Our target is a nuclear transport factor 2 family protein from Nocardiopsis.

Target sequence: MPQSPGGPPPPPTSASVSSIGVEHALLSYLYLDRGDPDGYASLVDGAARFEHPGFPVAFGSEEAAALVLKCYGSSGIHRPRRVVAADGDVVVTGVLTRRAGGGDDQEFADLFAITEHGLLSSWRRYHRPTG

Starting binder: MIEELKKKAKEIDEIIDLLENDPEIIELMKNNPGIRSMLIMLAKAHREEISEKLKKGEVTISDVKKSVKSVQTLLFLIIKYGNQ

Computed backbone of the complex, before any changes:
Amino acid sequence: MPQSPGGPPPPPTSASVSSIGVEHALLSYLYLDRGDPDGYASLVDGAARFEHPGFPVAFGSEEAAALVLKCYGSSGIHRPRRVVAADGDVVVTGVLTRRAGGGDDQEFADLFAITEHGLLSSWRRYHRPTG
Amino acid sequence: MIEELKKKAKEIDEIIDLLENDPEIIELMKNNPGIRSMLIMLAKAHREEISEKLKKGEVTISDVKKSVKSVQTLLFLIIKYGNQ
Repeated sequence: MPQSPGGPPPPPTSASVSSIGVEHALLSYLYLDRGDPDGYASLVDGAARFEHPGFPVAFGSEEAAALVLKCYGSSGIHRPRRVVAADGDVVVTGVLTRRAGGGDDQEFADLFAITEHGLLSSWRRYHRPTG
Repeated sequence: MIEELKKKAKEIDEIIDLLENDPEIIELMKNNPGIRSMLIMLAKAHREEISEKLKKGEVTISDVKKSVKSVQTLLFLIIKYGNQ
């Protein structure tokens, strides 16, 4: 094994935690659109708690991935438009469009909580009511 | 599935060693030292999760596939922030 005299790394900052959390949140849409539950689960903390109205609460990364994919997987393309991150929260707003058509956009907002490691620990989706 | 998951554990151990000790990686990430620290912590979190699965002996193909994605994400982020 190579030995490097580089010394211990500096402690993480809240900005770096938020940056990695944003990366995980954005990657989650790629796995969601691809229908890849293992990819999605790799972004989610093992103690995560994901909720969506009308479904049992999902505990852990595998159940969380299964819930989100069941609700929104493989049916379209998520196009994030804005991302705001602070204090362990990541908010993503954007549109979900049909994969084949475009034009029938559904606006969404996701609120993610992230762990100190930047893994997703909770998820809640809001969307514009339709009449 | 156990042997495949052990292989991914070794890959994560190597990534941690590179991030902690490799002078070229440390130099490439010098403008993002907080990110380097976060990636070490993230890699260790993934490594601990794999150790827990191996300890229980309940290893599935999903555990292996998840670990493949974890390694891919770590490498992607090293490249992204190591070139800035």

Every structure and outcome here is a computed prediction, and none has been checked by experiment.

## Candidate 1

We begin with two swaps in the binder, Asp17Tyr + Tyr81Met. Asp17 has no steady contact, while Tyr81 rests against target Glu23 and hydrogen-bonds to it. In the prediction, this variant looks like a far worse binder than the parent sequence, our best design so far. No reliable pose emerges. Methionine lacks tyrosine's hydroxyl and ring, which could matter, though Asp17Tyr may share the blame.

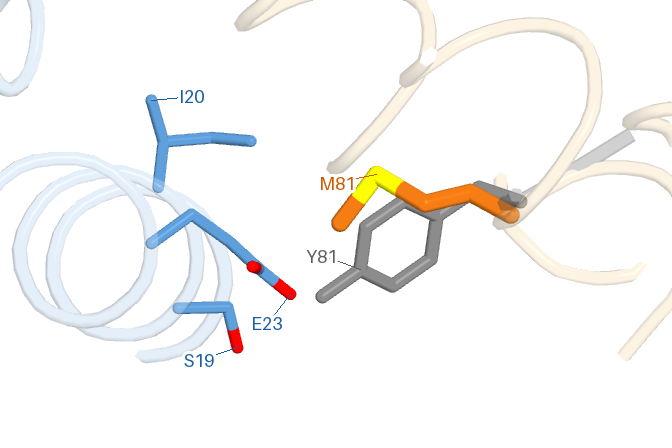
Tyr81Met laid onto the parent's pose near target Ser19, Ile20 and Glu23, with the old side chain gray, the new one orange and target residues blue. Only one of the repeated predictions is pictured each time, with dashes for its possible hydrogen bonds; only those that persist from model to model count as bonds in the text.

## Candidate 2

Next comes Ile26His + Ile35Ala. Ile26 grazes target Gly6, and Ile35 sits against target Ser16 and Ile20. My guess, from the modelling, is that the pair greatly weakens binding. His26 finds no steady partner, and Ala35 only brushes Ser16. Binder Phe76 and Tyr81 gain contacts, but binder Ser37 and Ile40 let go of the target's proline-rich loop. Alanine may be too small to seat the binder's third helix.

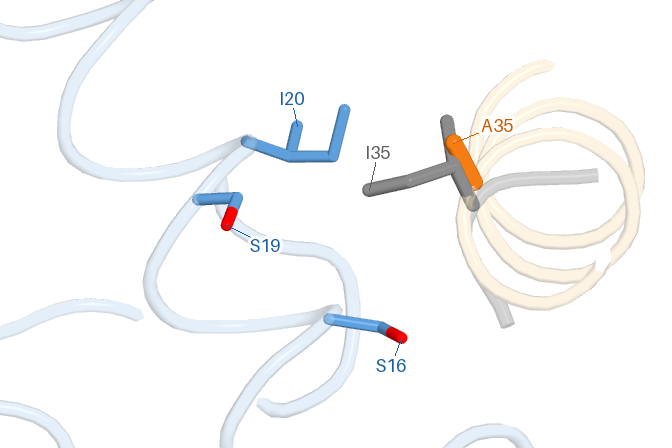
Ile35Ala beside target Ser16, Ser19 and Ile20.

## Candidate 3

Now take Asn21Asp + Ala45Leu. Asn21 hardly reaches target Ser4, while Ala45, in the third helix, lies against target His117. Here's the takeaway: predicted binding deteriorates sharply. The binder has no convincing placement. Where a methyl group already reaches the target, leucine may not fit, although the new charge at position 21 could also contribute.

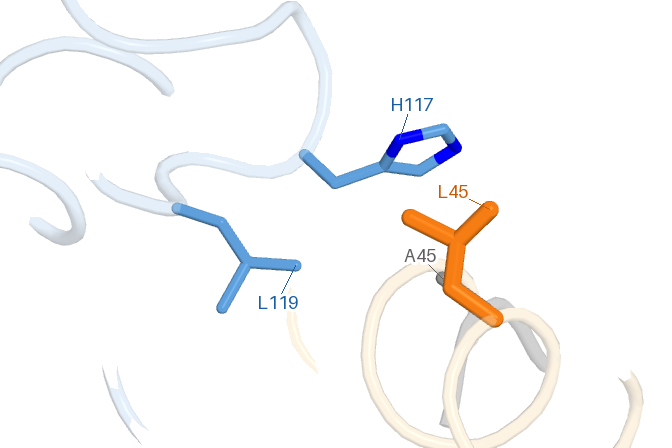
Ala45Leu laid onto the parent's pose near target His117 and Leu119.

## Candidate 4

Lys69Glu + Tyr81Phe alters the fourth helix. Lys69 lies along target Tyr31 and Gly39 and forms a salt bridge with target Asp36. Tyr81 hydrogen-bonds to target Glu23. As a result of these swaps, much of the predicted affinity is lost, and the pose becomes uncertain. Glutamate would face an acid with its own negative charge, and phenylalanine has no hydroxyl to donate. Either could be costly.

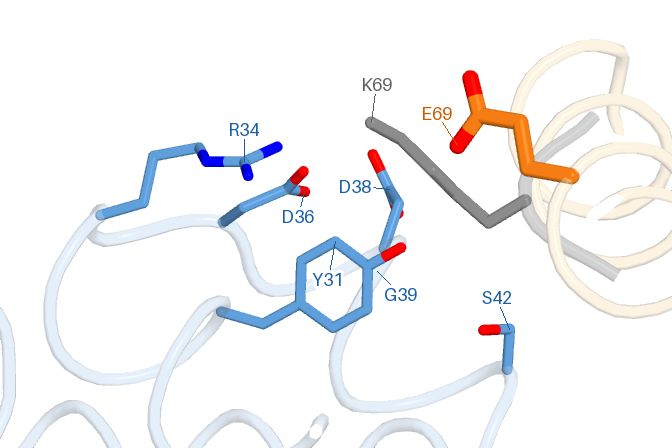
Lys69Glu laid onto the parent's pose near target Tyr31, Arg34, Asp36 and Asp38.

## Candidate 5

Pro33Val + Gly34Ser changes the start of the third helix. Pro33 touches target Pro10, and the Gly34 backbone hydrogen-bonds to target Ser16. This variant looks like a better binder in the model, and becomes the parent sequence.

Val33 keeps the Pro10 contact. Ser34 hydrogen-bonds to Ser16 and to both the side chain and backbone of target Thr13, while binder Ser37 picks up target Pro9. A hydroxyl plausibly suits this polar spot, but we can't divide the credit between the swaps.

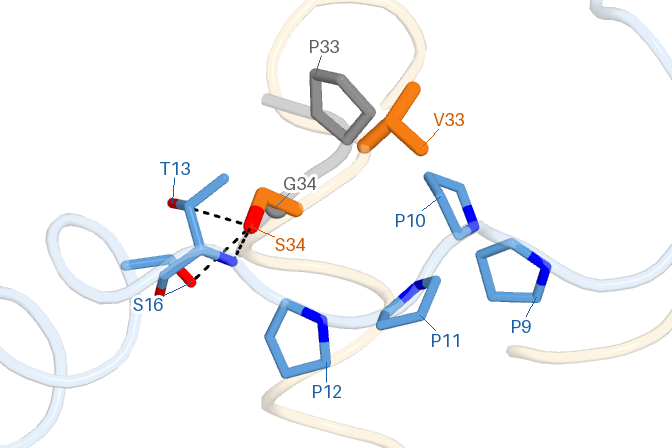
Pro33Val + Gly34Ser beside target Pro9, Pro10, Thr13 and Ser16.

## Candidate 6

Consider Ser34Leu + Met41Ala. Ser34 bonds to target Thr13 and Ser16, and Met41 covers target Pro12 and His117. My guess, going by the prediction, is that binding is about unchanged, so we keep the parent. Leu34 leans on target Pro10 and Thr13, Ala41 scarcely reaches its partners, and binder Ser37 loses target Pro9. Perhaps leucine's nonpolar contact offsets the losses, or those contacts matter little.

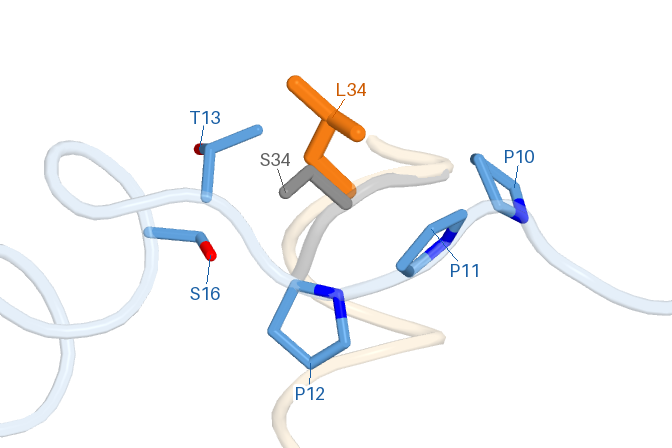
Ser34Leu beside target Pro10, Thr13 and Ser16.

## Candidate 7

We turn to Lys30Ser + Leu42Val. Lys30 sits in a loop with no lasting target contact, while Leu42 nestles against target His24 and Leu119. The takeaway: modelled binding deteriorates badly. No trustworthy complex forms. Valine is shorter and less comfortable in a helix, so it may leave this patch unfilled, though the loop change could matter too.

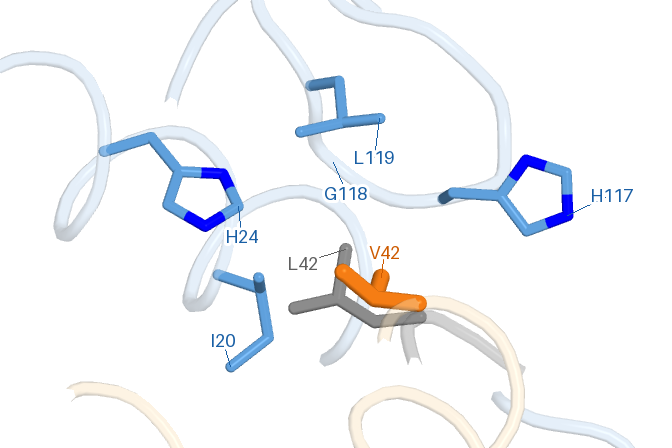
Leu42Val laid onto the parent's pose near target Ile20, His24 and Leu119.

## Candidate 8

Here we have Glu49Leu + Tyr81Asn. Glu49 has no regular partner, and Tyr81 still meets target Glu23. With these swaps, expected affinity falls steeply, and the binder's position is unresolved. Asparagine can donate a hydrogen bond but lacks tyrosine's reach. Methionine, phenylalanine and asparagine all accompany losses here, which suggests that both ring and hydroxyl count, although each comes with a second swap.

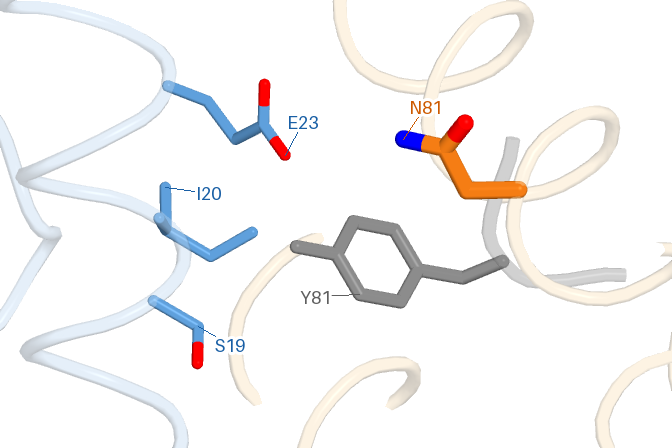
Tyr81Asn laid onto the parent's pose near target Ser19, Ile20 and Glu23.

## Candidate 9

Asp63Lys + Ser70Asp changes two charges. Asp63 sits near the like-charged target Glu62, and Ser70 just brushes target Ser42. The variant looks like a much worse binder in the calculation, with no dependable pose. Lysine ought to relieve repulsion from Glu62, so suspicion falls on Asp70, which brings negative charge toward an already acidic face. That remains an inference.

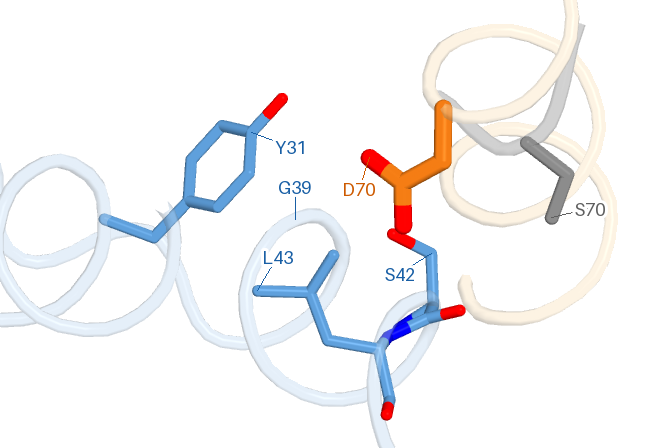
Ser70Asp laid onto the parent's pose near target Tyr31, Gly39, Ser42 and Leu43.

## Candidate 10

Now we try Ser34Leu + Lys53Asn. Ser34 hydrogen-bonds to target Thr13 and Ser16, and Lys53 lightly touches target Glu62. My guess, from the model, is that this weakens binding severely. There is no credible docking. Since Leu34 is tolerated alongside Ala41, the trouble may lie in removing a positive charge near Glu62, or in this particular combination.

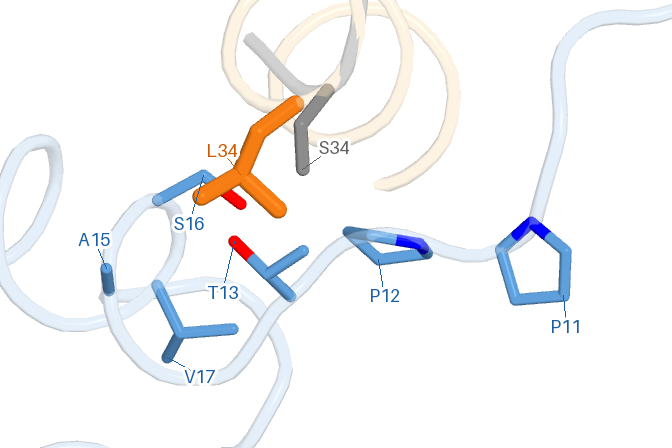
Ser34Leu laid onto the parent's pose near target Pro12, Thr13 and Ser16.

## Candidate 11

Next is Glu27Gln + Ser70Gly. Glu27, in the second helix, has no stable contact, and Ser70 skims target Ser42. Here's the takeaway: predicted binding holds steady, and the parent stays. Gln27 remains unengaged, and Gly70 still skims Ser42. Apparently neither original side chain contributes much.

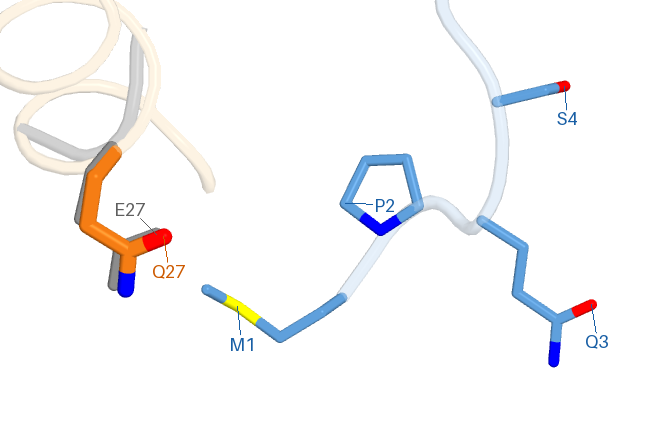
Glu27Gln with target Met1, Pro2, Gln3 and Ser4.

## Candidate 12

Glu20Arg + Ile26Thr involves the first two helices. Glu20 grazes target Gly7, and Ile26 grazes target Pro5. As a result of the pair, computed affinity drops heavily, and no clear pose survives. Such faint contacts don't explain it. Both polar replacements for Ile26 accompany losses, so it may support the binder's own fold.

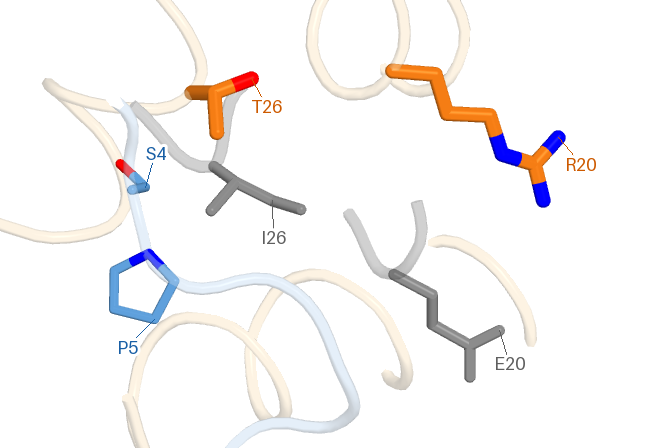
Glu20Arg + Ile26Thr laid onto the parent's pose near target Ser4 and Pro5.

## Candidate 13

Take Lys30His + Lys66Leu. Lys30 has no steady hold on the target, while Lys66 stretches across target Ala41 and Ser42 and hydrogen-bonds to target Ser61. In the prediction, this looks like a far worse binder, and it can't be placed reliably. Leucine offers nonpolar surface but no amino group for Ser61. Still, both swaps at Lys30 accompany losses, so that position may matter as well.

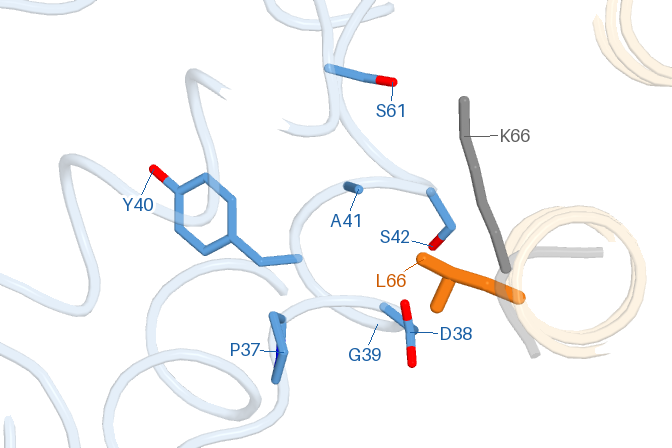
Lys66Leu laid onto the parent's pose near target Asp38, Ala41, Ser42 and Ser61.

## Candidate 14

We come to Ser34Glu + Ser70Arg. Ser34 bonds to target Thr13 and Ser16, whereas Ser70 makes only glancing contact with target Ser42. My guess, given the modelling, is that these swaps strengthen binding, and both enter the parent sequence.

Glu34 lies against Thr13 and hydrogen-bonds to it. Arg70 rests on Ser42 and bonds to the backbones of target Ser42 and Val44. Binder His46 gains target Leu119, and binder Lys66 forms a salt bridge with target Glu62. Binder Lys69 adds Ser42 and no longer sits near the like-charged target Arg34. Arginine's long, hydrogen-donating side chain plausibly reaches carbonyls that serine and glycine cannot, though Glu34 may also help.

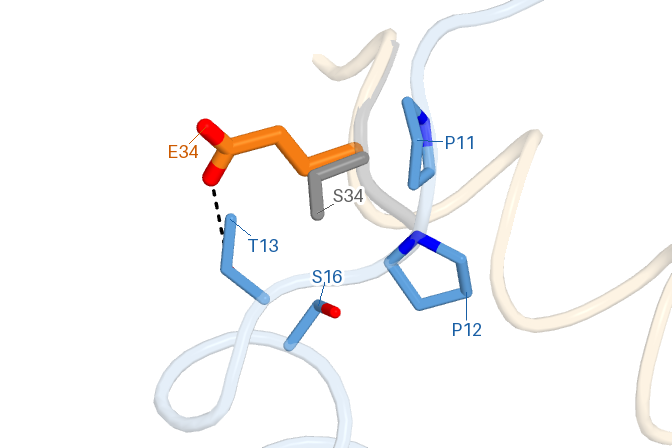
Ser34Glu beside target Pro11, Pro12, Thr13 and Ser16.

## Candidate 15

Now for Val33Thr + Glu49Phe. Val33 touches target Pro10, and Glu49 lightly meets target Gly46. The takeaway is that expected binding deteriorates drastically. The complex has no well-defined arrangement. Threonine puts a hydroxyl against a nonpolar ring, which may be unfavorable. Alternatively, since leucine at position 49 also accompanies a loss, that site may dislike hydrophobic residues.

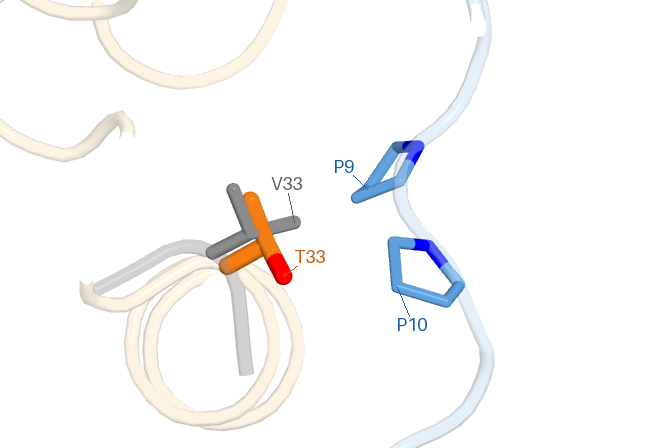
Val33Thr laid onto the parent's pose near target Pro9 and Pro10.

## Candidate 16

Arg36Met + Leu77Met introduces two methionines. Arg36 brushes target Pro5, Gly7 and Pro9, and Leu77 sits against target Glu23. With this pair, a great deal of predicted affinity is lost. Met36 makes no steady contact. Met77 spreads across target Ile20, Glu23 and His24, but binder Tyr81 no longer rests on Glu23. Methionine may be displacing a more useful neighbor, so touching more residues needn't help.

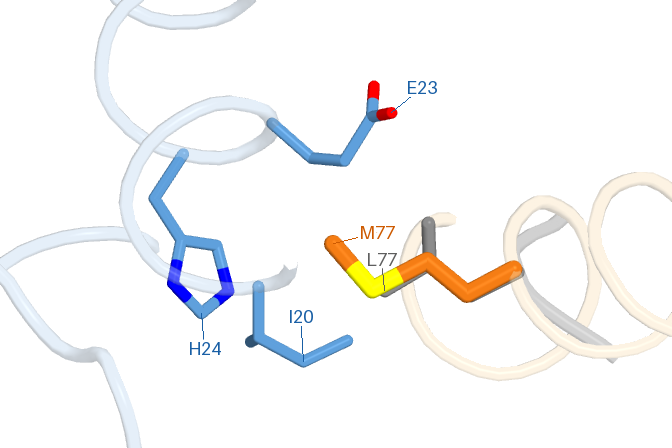
Leu77Met beside target Ile20, Glu23 and His24.

## Candidate 17

Consider Ile40Val + Met41Ile, in the third helix. Ile40 contacts target Pro9, and Met41 contacts target Pro12 and His117. The modelled variant looks like neither a better nor a worse binder, so the parent stands. Both new residues keep the same partners. These positions seem to accept nonpolar side chains of various shapes.

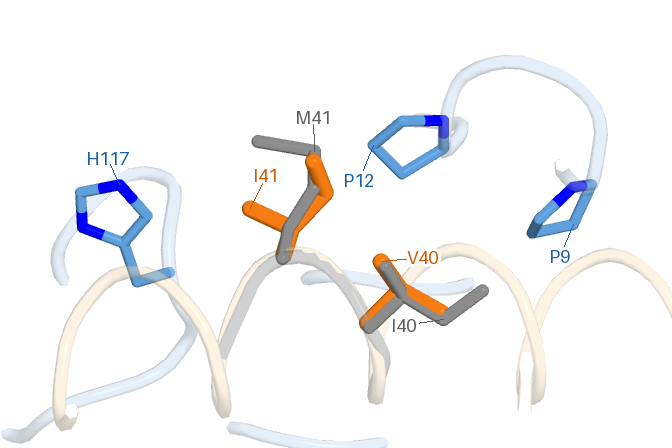
Ile40Val + Met41Ile beside target Pro9, Pro12 and His117.

## Candidate 18

Here the swaps are Met38Ala + Gln72Glu. Met38 reaches target Pro12, Ser16, Val17, Ile20 and His117, while Gln72 has no consistent partner. My guess, from the prediction, is that the pair strengthens binding, and we carry it forward.

Ala38 touches only Ser16, and Glu72 stays unengaged. Binder Leu39 now meets Ile20 and the binder's Glu34 backbone bonds to Ser16, although binder Met41 loses His117. Removing bulk may let the helix settle more comfortably, but an indirect effect of Glu72 is also possible.

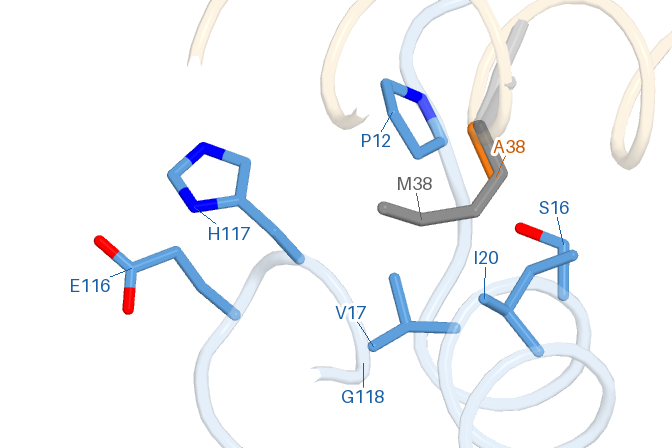
Met38Ala beside target Pro12, Ser16, Val17, Ile20 and His117.

## What this target wants

Candidate 18 is the best design overall, with a confidently modelled interface and far better predicted binding than the start. It carries Pro33Val + Gly34Glu + Met38Ala + Ser70Arg + Gln72Glu.

Final binder: MIEELKKKAKEIDEIIDLLENDPEIIELMKNNVEIRSALIMLAKAHREEISEKLKKGEVTISDVKKSVKRVETLLFLIIKYGNQ

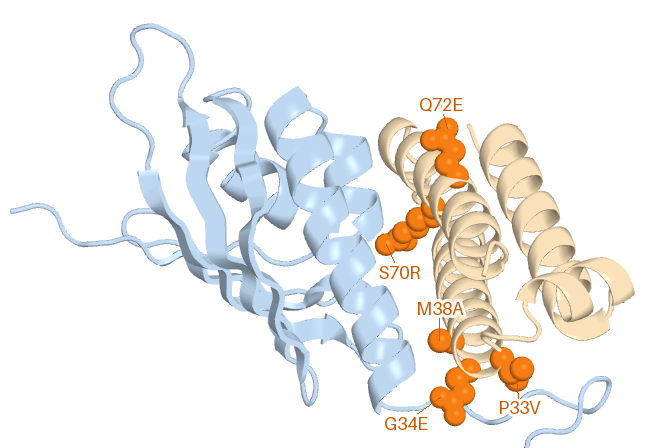
The final complex, with the target pale blue, the binder pale orange and side chains that differ from the start shown as orange spheres.

Because the swaps come in pairs, preferences at single positions are inferences. Along the binder's third helix, the predictions favor nonpolar residues at 33, 40 and 41 against the target's prolines, and hydrogen bonding from 34 to target Thr13 and from 37 to the backbone of target Pro10. They favor substantial hydrophobic side chains at 35 and 39 for target Ile20, and at 42 for target His24 and Leu119, with small alanines at 38 and 45.

Along the fourth helix, they favor long, positive side chains: Lys66 for target Ser61 and Glu62, Lys69 for target Asp36, and Arg70 for the target backbone at Ser42 and Val44. Binder Leu77, Lys80 and Tyr81 gather around target Glu23, where tyrosine supplies both a ring and a hydroxyl.

The predictions argue against acids at binder positions 69 and 70, smaller residues at 35 and 42, extra bulk at 45, and replacing or crowding Tyr81. They also suggest caution at binder positions 26, 30 and 49, where swaps accompany large predicted losses despite little direct contact with the target.